# Side-chain choices for a minibinder against a DinB-like protein

How does a small protein cover a surface where oily side chains, histidines, charged groups and exposed loop backbone lie side by side? Burying nonpolar atoms is generally rewarding, but a polar group that loses its water needs a new partner. This is the problem posed by our target, a DinB-like domain-containing protein from Paenibacillus.

Target sequence: MSDLFIFGLFERTRKSILGYTAELTPEQRSIVPTGFNNNIHWQLGHIMVVTDMILFGFSGKSGEVPAEYKTFFGPGTKPADWTTEAPAWEELLDLFAKQTHLVRETFAGQINEPVVNKENFAKADTIGDLLELNTMHESSHSGMVNAMSKLVKQA

Starting minibinder, 89 residues: SMKEKLRKFLKSLEDYFEKNGPEENALATENAAYYLILVTSDLKRKGEVSPDKADEILAALRNVMDKFSMEKLESGKKTVLDAARKLIS

Modelled complex:
């Protein structure tokens, strides 16, 4: 798999997520639609946190996602459990854009390099495998965000 | 073969769940659910798993994806392991 394809796919997926959410109000992003336990605000934070955990965590490299984001957006969290104010949407958008560039900066030319942290659940062997794993996860959330955005616009 | 890939995946996931704590296992559970949704959908489309069996597995996995929380970690783990086992058998 070429560097141009996998990074392009990742970047296009992120562009889609931004597009689905671009016209939503703060109130719409906070709605927890029927059938879910989370909202669009959580989804953006979650996508960012999981990318940091998979790509930077398993590769042994430092990401730039603030450590406290995991408390709000990590796997298994939900907005109903938040005890303090979550990071603002605008802060998330800024870091989302920065993370997108950081992924290409950090991993371009390295897709065949071995994974440093072998204690990953997917038994990923290369950086390319981690990129594929993360893209699968993020694409799932992109689909959820698309559906959620339509639901909250109808409310 | 897909069954061989699923056996390796199942073994890896079981080992990971045994070695790791709740936060790591929550990440693994979420990712396993999505992976198994894709695999189950593909096998259904190819006629390699009956539609009824596939739809039952997909419903369970989608419930994990849509409503996951730390309170449901152990049931989520069981769901993804059972789904993989059903696809292998």
């Amino acid at each position: 798999m070429s560097d141009l394809f996998i990074f392009g796919l990742f970047e296009r997926t992120r562009k889609s997520i931004l597009g689905y959410t671009a016209e939503l109000t703060p109130e719409q992003r906070s709605i927890v639609p029927t059938g879910f336990n989370n909202n669009i605000h959580w989804q953006l934070g979650h996508i960012m946190v999981v990318t940091d955990m998979i790509l930077f965590g398993f590769s042994g490299k430092s990401g730039e996602v603030p450590a406290e984001y995991k408390t709000f957006f990590g796997p298994g969290t939900k907005p109903a459990d938040w005890t303090t104010e979550a990071p603002a949407w605008e802060e998330l958008l800024d870091l989302f854009a920065k993370q997108t560039h950081l992924v290409r900066e950090t991993f371009a030319g390295q897709i065949n390099e071995p994974v440093v942290n072998k204690e990953n659940f997917a038994k990923a062997d290369t950086i390319g495998d981690l990129l594929e794993l993360n893209t699968m996860h993020e694409s799932s959330h992109s689909g959820m965000v698309n559906a959620m955005s339509k639901l909250v616009k109808q409310a | 073969s897909m069954k061989e890939k699923l056996r390796k995946f199942l073994k890896s996931l079981e080992d990971y769940f045994e070695k790791n704590g709740p936060e790591e296992n929550a990440l693994a559970t979420e990712n396993a659910a999505y992976y198994l949704i894709l695999v189950t959908s593909d096998l259904k489309r190819k006629g390699e798993v009956s539609p009824d069996k596939a739809d039952e597995i997909l419903a369970a996995l989608r419930n994990v994806m849509d409503k996951f929380s730390m309170e449901k970690l152990e049931s989520g783990k069981k769901t993804v392991l059972d789904a993989a086992r059903k696809l292998i058998s």

Every structure and binding effect described here comes from computation, not measurement. Each variant is compared with the parent sequence, meaning the best design up to that point.

## 1. N31Q

Asn31, on binder helix 2, rests against the target's Phe121 and His137. Is the N31Q variant predicted to bind more tightly or more loosely than the parent sequence?

Neither: it ranks about the same, and Asn31 stays. Gln31 additionally reaches target Ile54, while contacts shift elsewhere, including the loss of a salt bridge from binder Lys19 to target Glu119. Extra reach may count for little when the tip is still a polar amide.

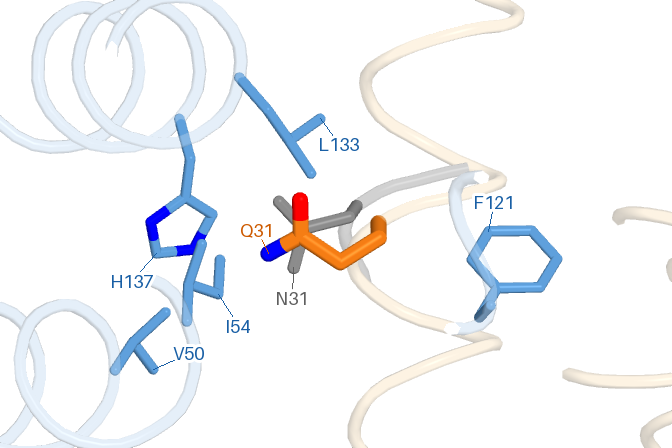
N31Q, with the old side chain gray, the new one orange, and target Val50, Ile54, Phe121, Leu133 and His137 blue. Dashes in these pictures mark polar contacts in a single prediction; the description keeps to bonds found in a majority of the models.

## 2. A26Y

Ala26, also on binder helix 2, sits against Pro75 in a target loop. Is A26Y tolerated without loss of predicted affinity?

No, the computed loss is large, and alanine is kept. The variant cannot be placed reliably on the target, so its contacts are unknown. A plausible inference is that an aromatic ring does not fit where a methyl group meets the loop.

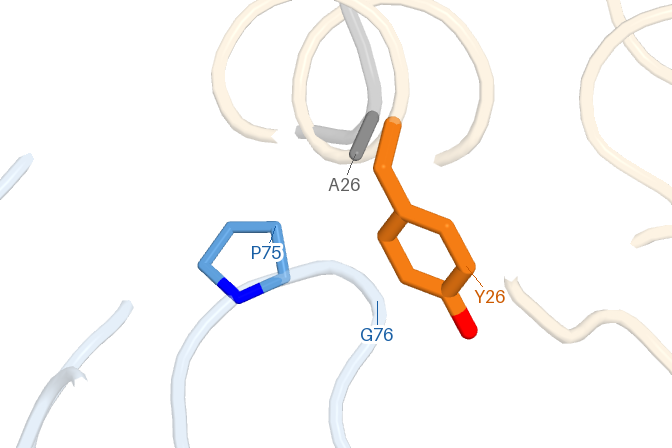
A26Y beside target Pro75 and Gly76.

## 3. N20K/D66R

Asn20, in a binder loop, has no consistent target partner. Asp66, on helix 3, touches target Phe36 and shares a backbone hydrogen bond with target Asn37. Does N20K/D66R make a weaker binder in the model?

No, a stronger one, and this variant becomes the parent sequence. Lys20 just grazes target Glu119, and Arg66 repeats the contacts of aspartate. Added positive charge may suit acidic groups such as Glu119, but neither replacement can be credited alone.

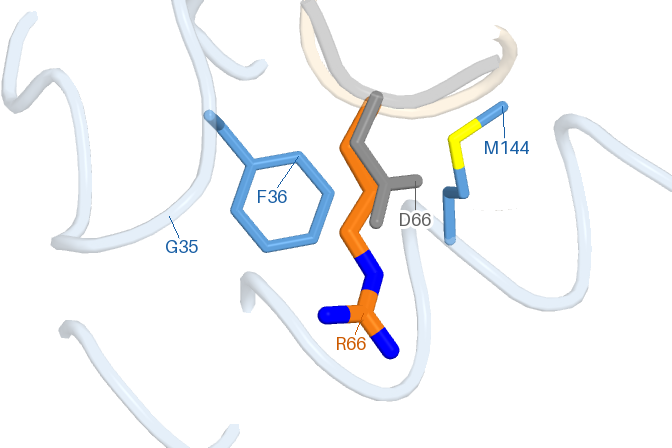
D66R near target Gly35, Phe36 and Met144.

## 4. N31L

The binder's Asn31 still lies against target Phe121 and His137. Is N31L predicted to be a favourable change for binding?

Yes, it is favourable, and it is carried forward. Leu31 keeps both partners and adds the target's Ile54 and Leu133. Binder Phe9 and Leu13 also come into contact with Phe121, although some other contacts lapse. Leucine is close to asparagine in size, so the likely gain comes from putting hydrocarbon in a largely nonpolar pocket, where an amide is costly to bury.

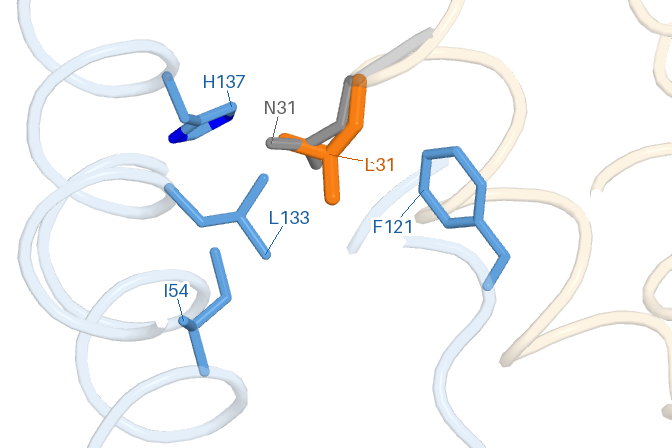
N31L among target Ile54, Phe121, Leu133 and His137.

## 5. L31T

Binder Leu31 now nestles among target Ile54, Phe121, Leu133 and His137. Should we expect the L31T variant to bind more tightly or more loosely?

More loosely, by prediction, so leucine remains. Of these partners, Thr31 retains only Phe121, and binder Phe9 loses touch with that ring. Threonine is probably too short and too polar to fill the pocket as leucine does.

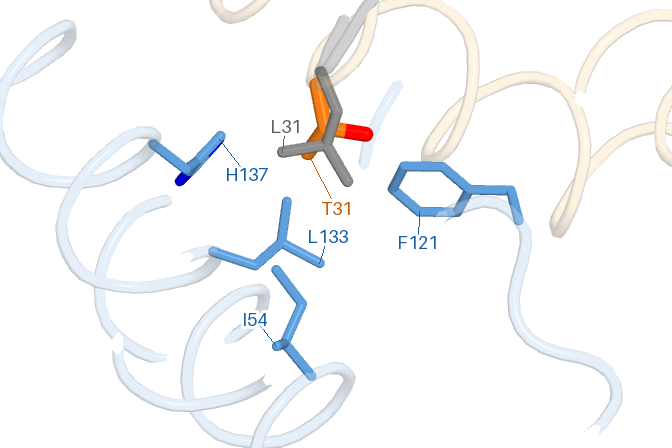
L31T with target Ile54, Phe121, Leu133 and His137.

## 6. F9L

Phe9, on binder helix 1, leans on target Phe121. Is F9L tolerated without loss of modelled affinity?

Yes, predicted affinity is about unchanged, and the parent sequence stands. Leu9 touches the same ring, which suggests that an aliphatic side chain serves here about as well as an aromatic one.

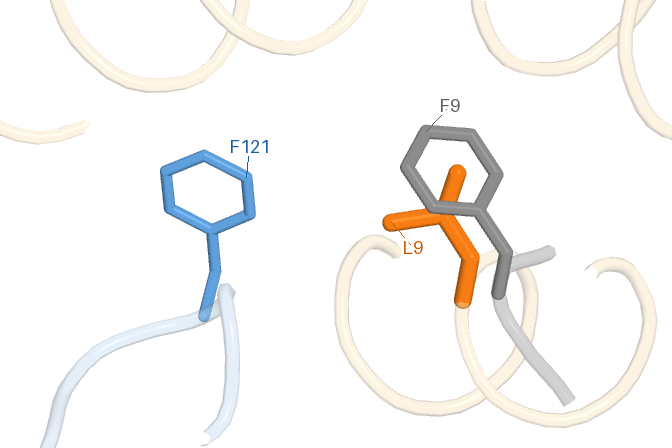
F9L next to target Phe121.

## 7. L27F/L38V

On binder helix 2, Leu27 contacts target Val50 and Pro75, and Leu38 contacts target Met136. Does L27F/L38V weaken predicted binding?

Yes, it does, and both leucines are retained. Phe27 keeps Pro75 but trades Val50 for target Met53, Ile54 and Phe58, while Val38 still meets Met136. Among other shifts, binder Leu31 loses target Leu133. The larger ring may disturb the neighbouring pocket, though the shorter valine could also be responsible. A side chain can touch more of the target without the design improving.

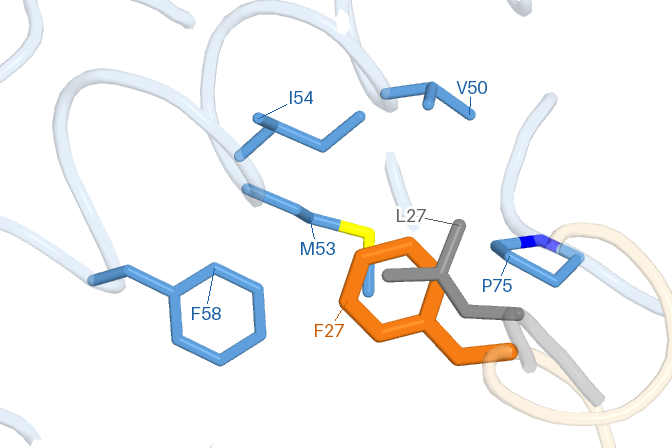
L27F among target Val50, Met53, Ile54, Phe58 and Pro75.

## 8. E23V/K67N

Glu23, on binder helix 2, forms a salt bridge with target Lys70. Lys67, on helix 3, lies against target Gly35 and Phe36, and its backbone hydrogen-bonds to target Asn37. Is E23V/K67N a favourable change in the model?

It is neutral, and neither replacement is adopted. Val23 gives up the salt bridge and only brushes target Met53 and Pro75. Asn67 adds hydrogen bonds to the target backbone at Gly35 and Asn37. Loss and gain may cancel, or both may be minor.

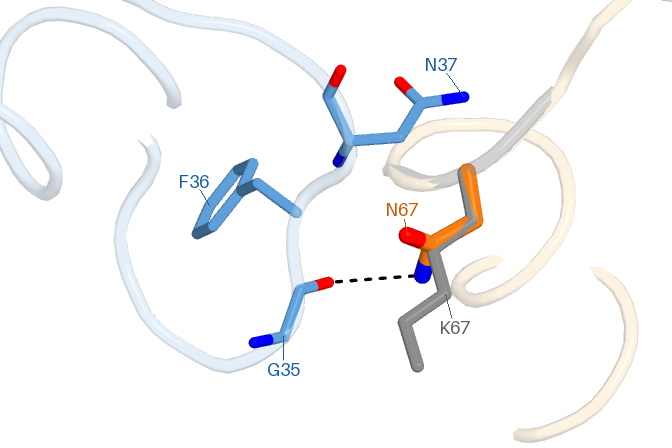
K67N alongside target Gly35, Phe36 and Asn37.

## 9. E30W/F68D

Glu30, on binder helix 2, hydrogen-bonds to target His46, His137 and His141. Phe68, in a binder loop, touches target Gly76 and bonds through its backbone to target Asn37. Is the E30W/F68D variant computed to bind more tightly or more loosely?

Far more loosely, and it is set aside. The binder shifts on the target. Trp30 lies against target Val50, Pro75 and His137 without the histidine hydrogen bonds, while Asp68 gains a salt bridge to target Lys78. Depriving the histidines of their carboxylate partner is a likely cause, but the paired replacements leave that unproven.

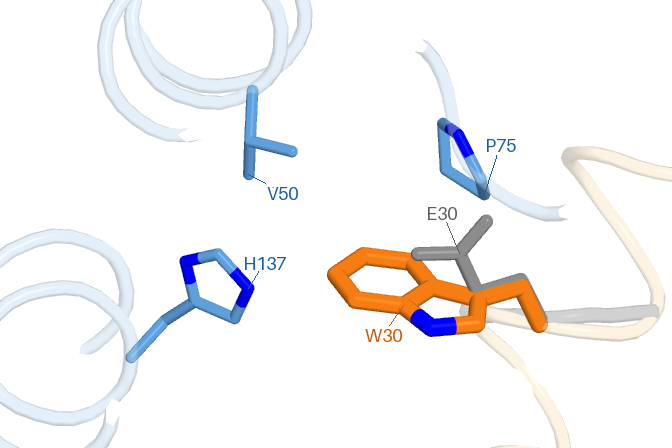
E30W, with the old binder laid onto the new pose, near target Val50, Pro75 and His137.

## 10. A26N

The methyl group of binder Ala26 meets target Pro75. Is A26N tolerated without loss of predicted affinity?

No, modelled affinity falls, and Ala26 stays. Asn26 still touches Pro75 and even hydrogen-bonds to its backbone, but that bond may not repay the crowding and the loss of water. With tyrosine faring far worse than alanine, the position appears to have little spare room.

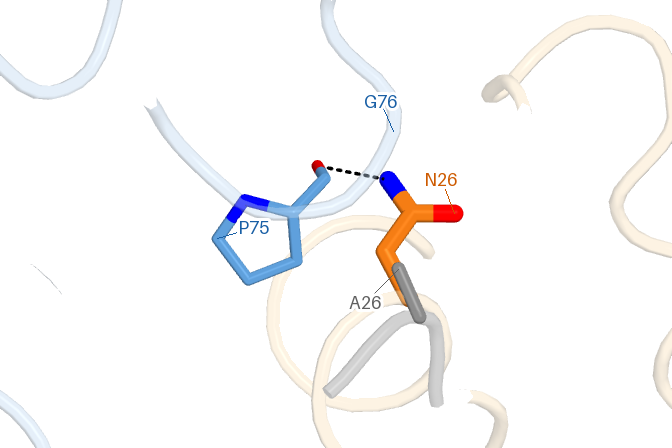
A26N beside target Pro75 and Gly76.

## 11. S12T

Ser12, on binder helix 1, hydrogen-bonds to the backbone of target Phe121. Is S12T expected to make this a weaker binder?

No, predicted binding is essentially unchanged, and serine is kept. Thr12 loses the hydrogen bond and rests against target Lys123 instead. The bond may contribute little, or the new contact may compensate.

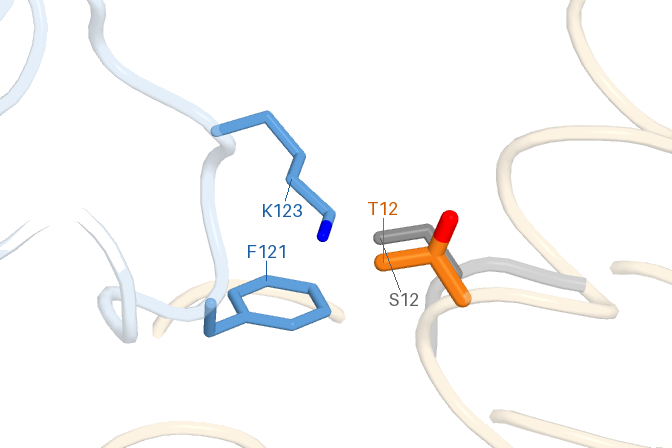
S12T near target Phe121 and Lys123.

## 12. Y34E

Tyr34, on binder helix 2, covers target Met136 and Ser140. Is Y34E a favourable change for predicted binding?

Yes, and it joins the parent sequence. Glu34 keeps both contacts and also reaches target His137. A flexible carboxylate may suit the polar surroundings of the histidines better than a bulky ring does. No new hydrogen bond or salt bridge appears, however, so the contacts explain the gain only in part.

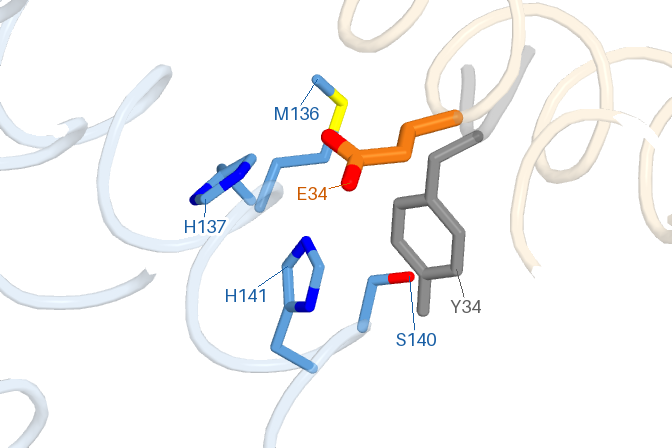
Y34E with target Met136, His137, Ser140 and His141.

## 13. Y35I

Tyr35, next along binder helix 2, makes only glancing contact with target Met136. Is Y35I tolerated without loss of computed affinity?

Yes, with about the same predicted affinity, and the parent sequence keeps tyrosine. Ile35 settles against target Phe121 and Met136. The contacts do not explain why this closer nonpolar fit brings no clear benefit.

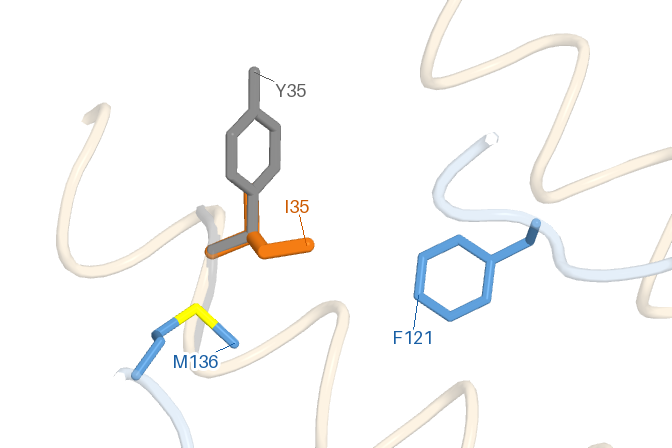
Y35I beside target Phe121 and Met136.

## 14. R66N

Arg66, on binder helix 3, touches target Phe36 and pairs backbone to backbone with target Asn37. Does R66N weaken binding in the model?

No, it ranks about level, and Arg66 remains. Asn66 makes the same contacts, as aspartate did, consistent with an interaction that relies on the main chain. A positive charge here seems dispensable. The earlier gain from N20K/D66R may therefore reflect Lys20, the removal of Asp66, or both.

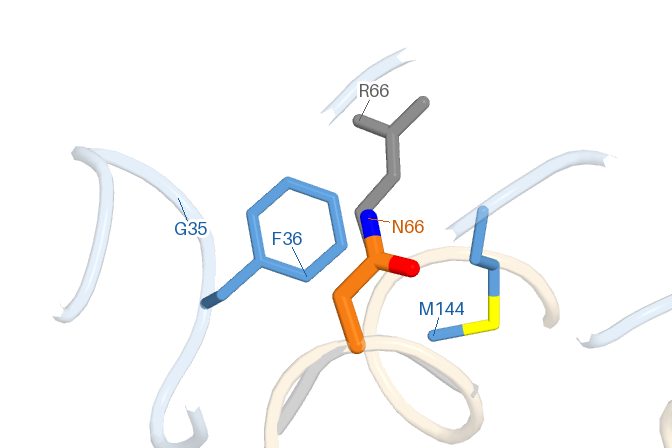
R66N near target Gly35, Phe36 and Met144.

## 15. L31R

Binder Leu31 occupies the pocket lined by target Ile54, Phe121, Leu133 and His137. Is L31R predicted to be favourable for binding?

No, it is strongly unfavourable, and leucine stays. Arg31 holds on to Ile54 alone. Its long side chain ends in a charge that is expensive to bury, which fits the other variants at this position: the pocket appears to prefer a medium-sized hydrocarbon.

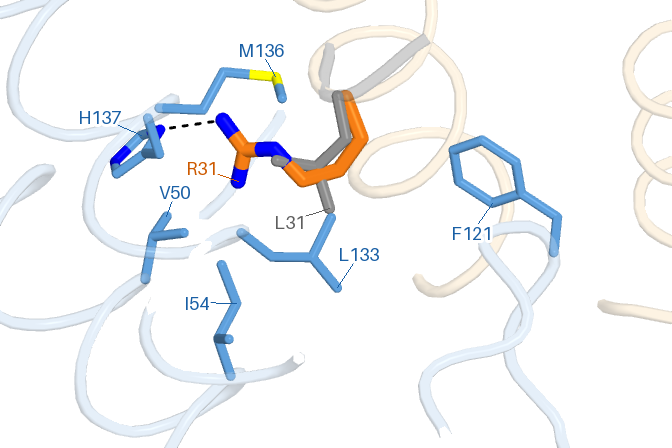
L31R among target Val50, Ile54, Phe121, Leu133, Met136 and His137.

## 16. K19I

Lys19, on binder helix 1, forms a salt bridge with target Glu119. Is the K19I variant predicted to bind more tightly or more loosely?

Neither: it does about as well, and the parent sequence is unchanged. Ile19 has no lasting target contact, while binder Glu30 now also presses against target His46. The salt bridge may be worth little in water, or the binder's neighbouring Lys20 may make it redundant.

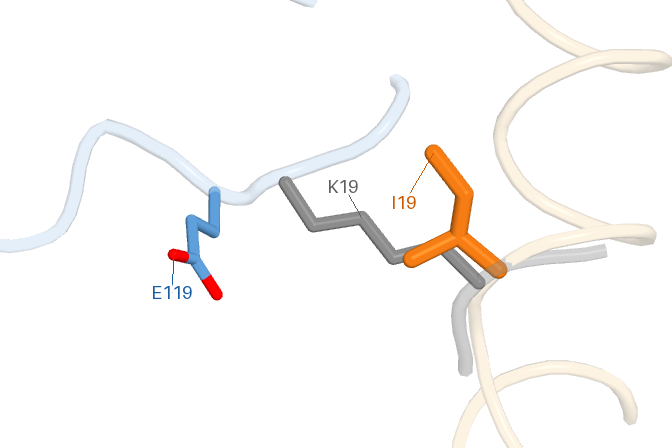
K19I near target Glu119.

## What the target wants from a binder

The best design overall is N20K/N31L/Y34E/D66R. It is predicted to bind far better than the starting design, and its interface is modelled with confidence.

Final sequence: SMKEKLRKFLKSLEDYFEKKGPEENALATELAAEYLILVTSDLKRKGEVSPDKADEILAALRNVMRKFSMEKLESGKKTVLDAARKLIS

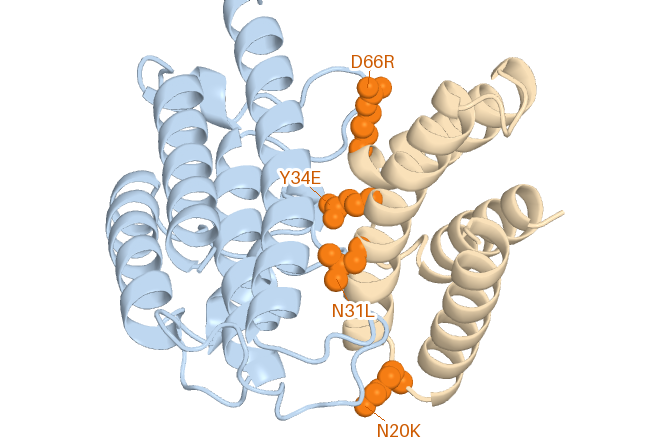
The whole final complex, with the target pale blue, the binder pale orange, and side chains that differ from the start as orange spheres.

The predictions favour an interface built around binder helix 2. The clearest preference is for leucine at position 31, among target Ile54, Phe121, Leu133 and His137. Binder Phe9, Leu13, Tyr16 and Ala28 further enclose Phe121. Position 26 does best with a small alanine against target Pro75, and position 34 prefers glutamate to tyrosine. Glu30 facing the target histidines, and leucines at binder positions 27 and 38, also look worth keeping, although that evidence comes from paired replacements.

Around this core, binder residues 66 to 70 hold the target loops at Asn37 and Gly76 largely through backbone hydrogen bonds, and binder Lys19 and Lys20 both pair with target Glu119 in the final model. Binder positions 9, 12, 19, 35 and 66 each accept the single replacement tried. The predictions argue against polar or charged side chains at position 31, added bulk at position 26 and, more tentatively, leaving the target histidines without a hydrogen-bonding partner.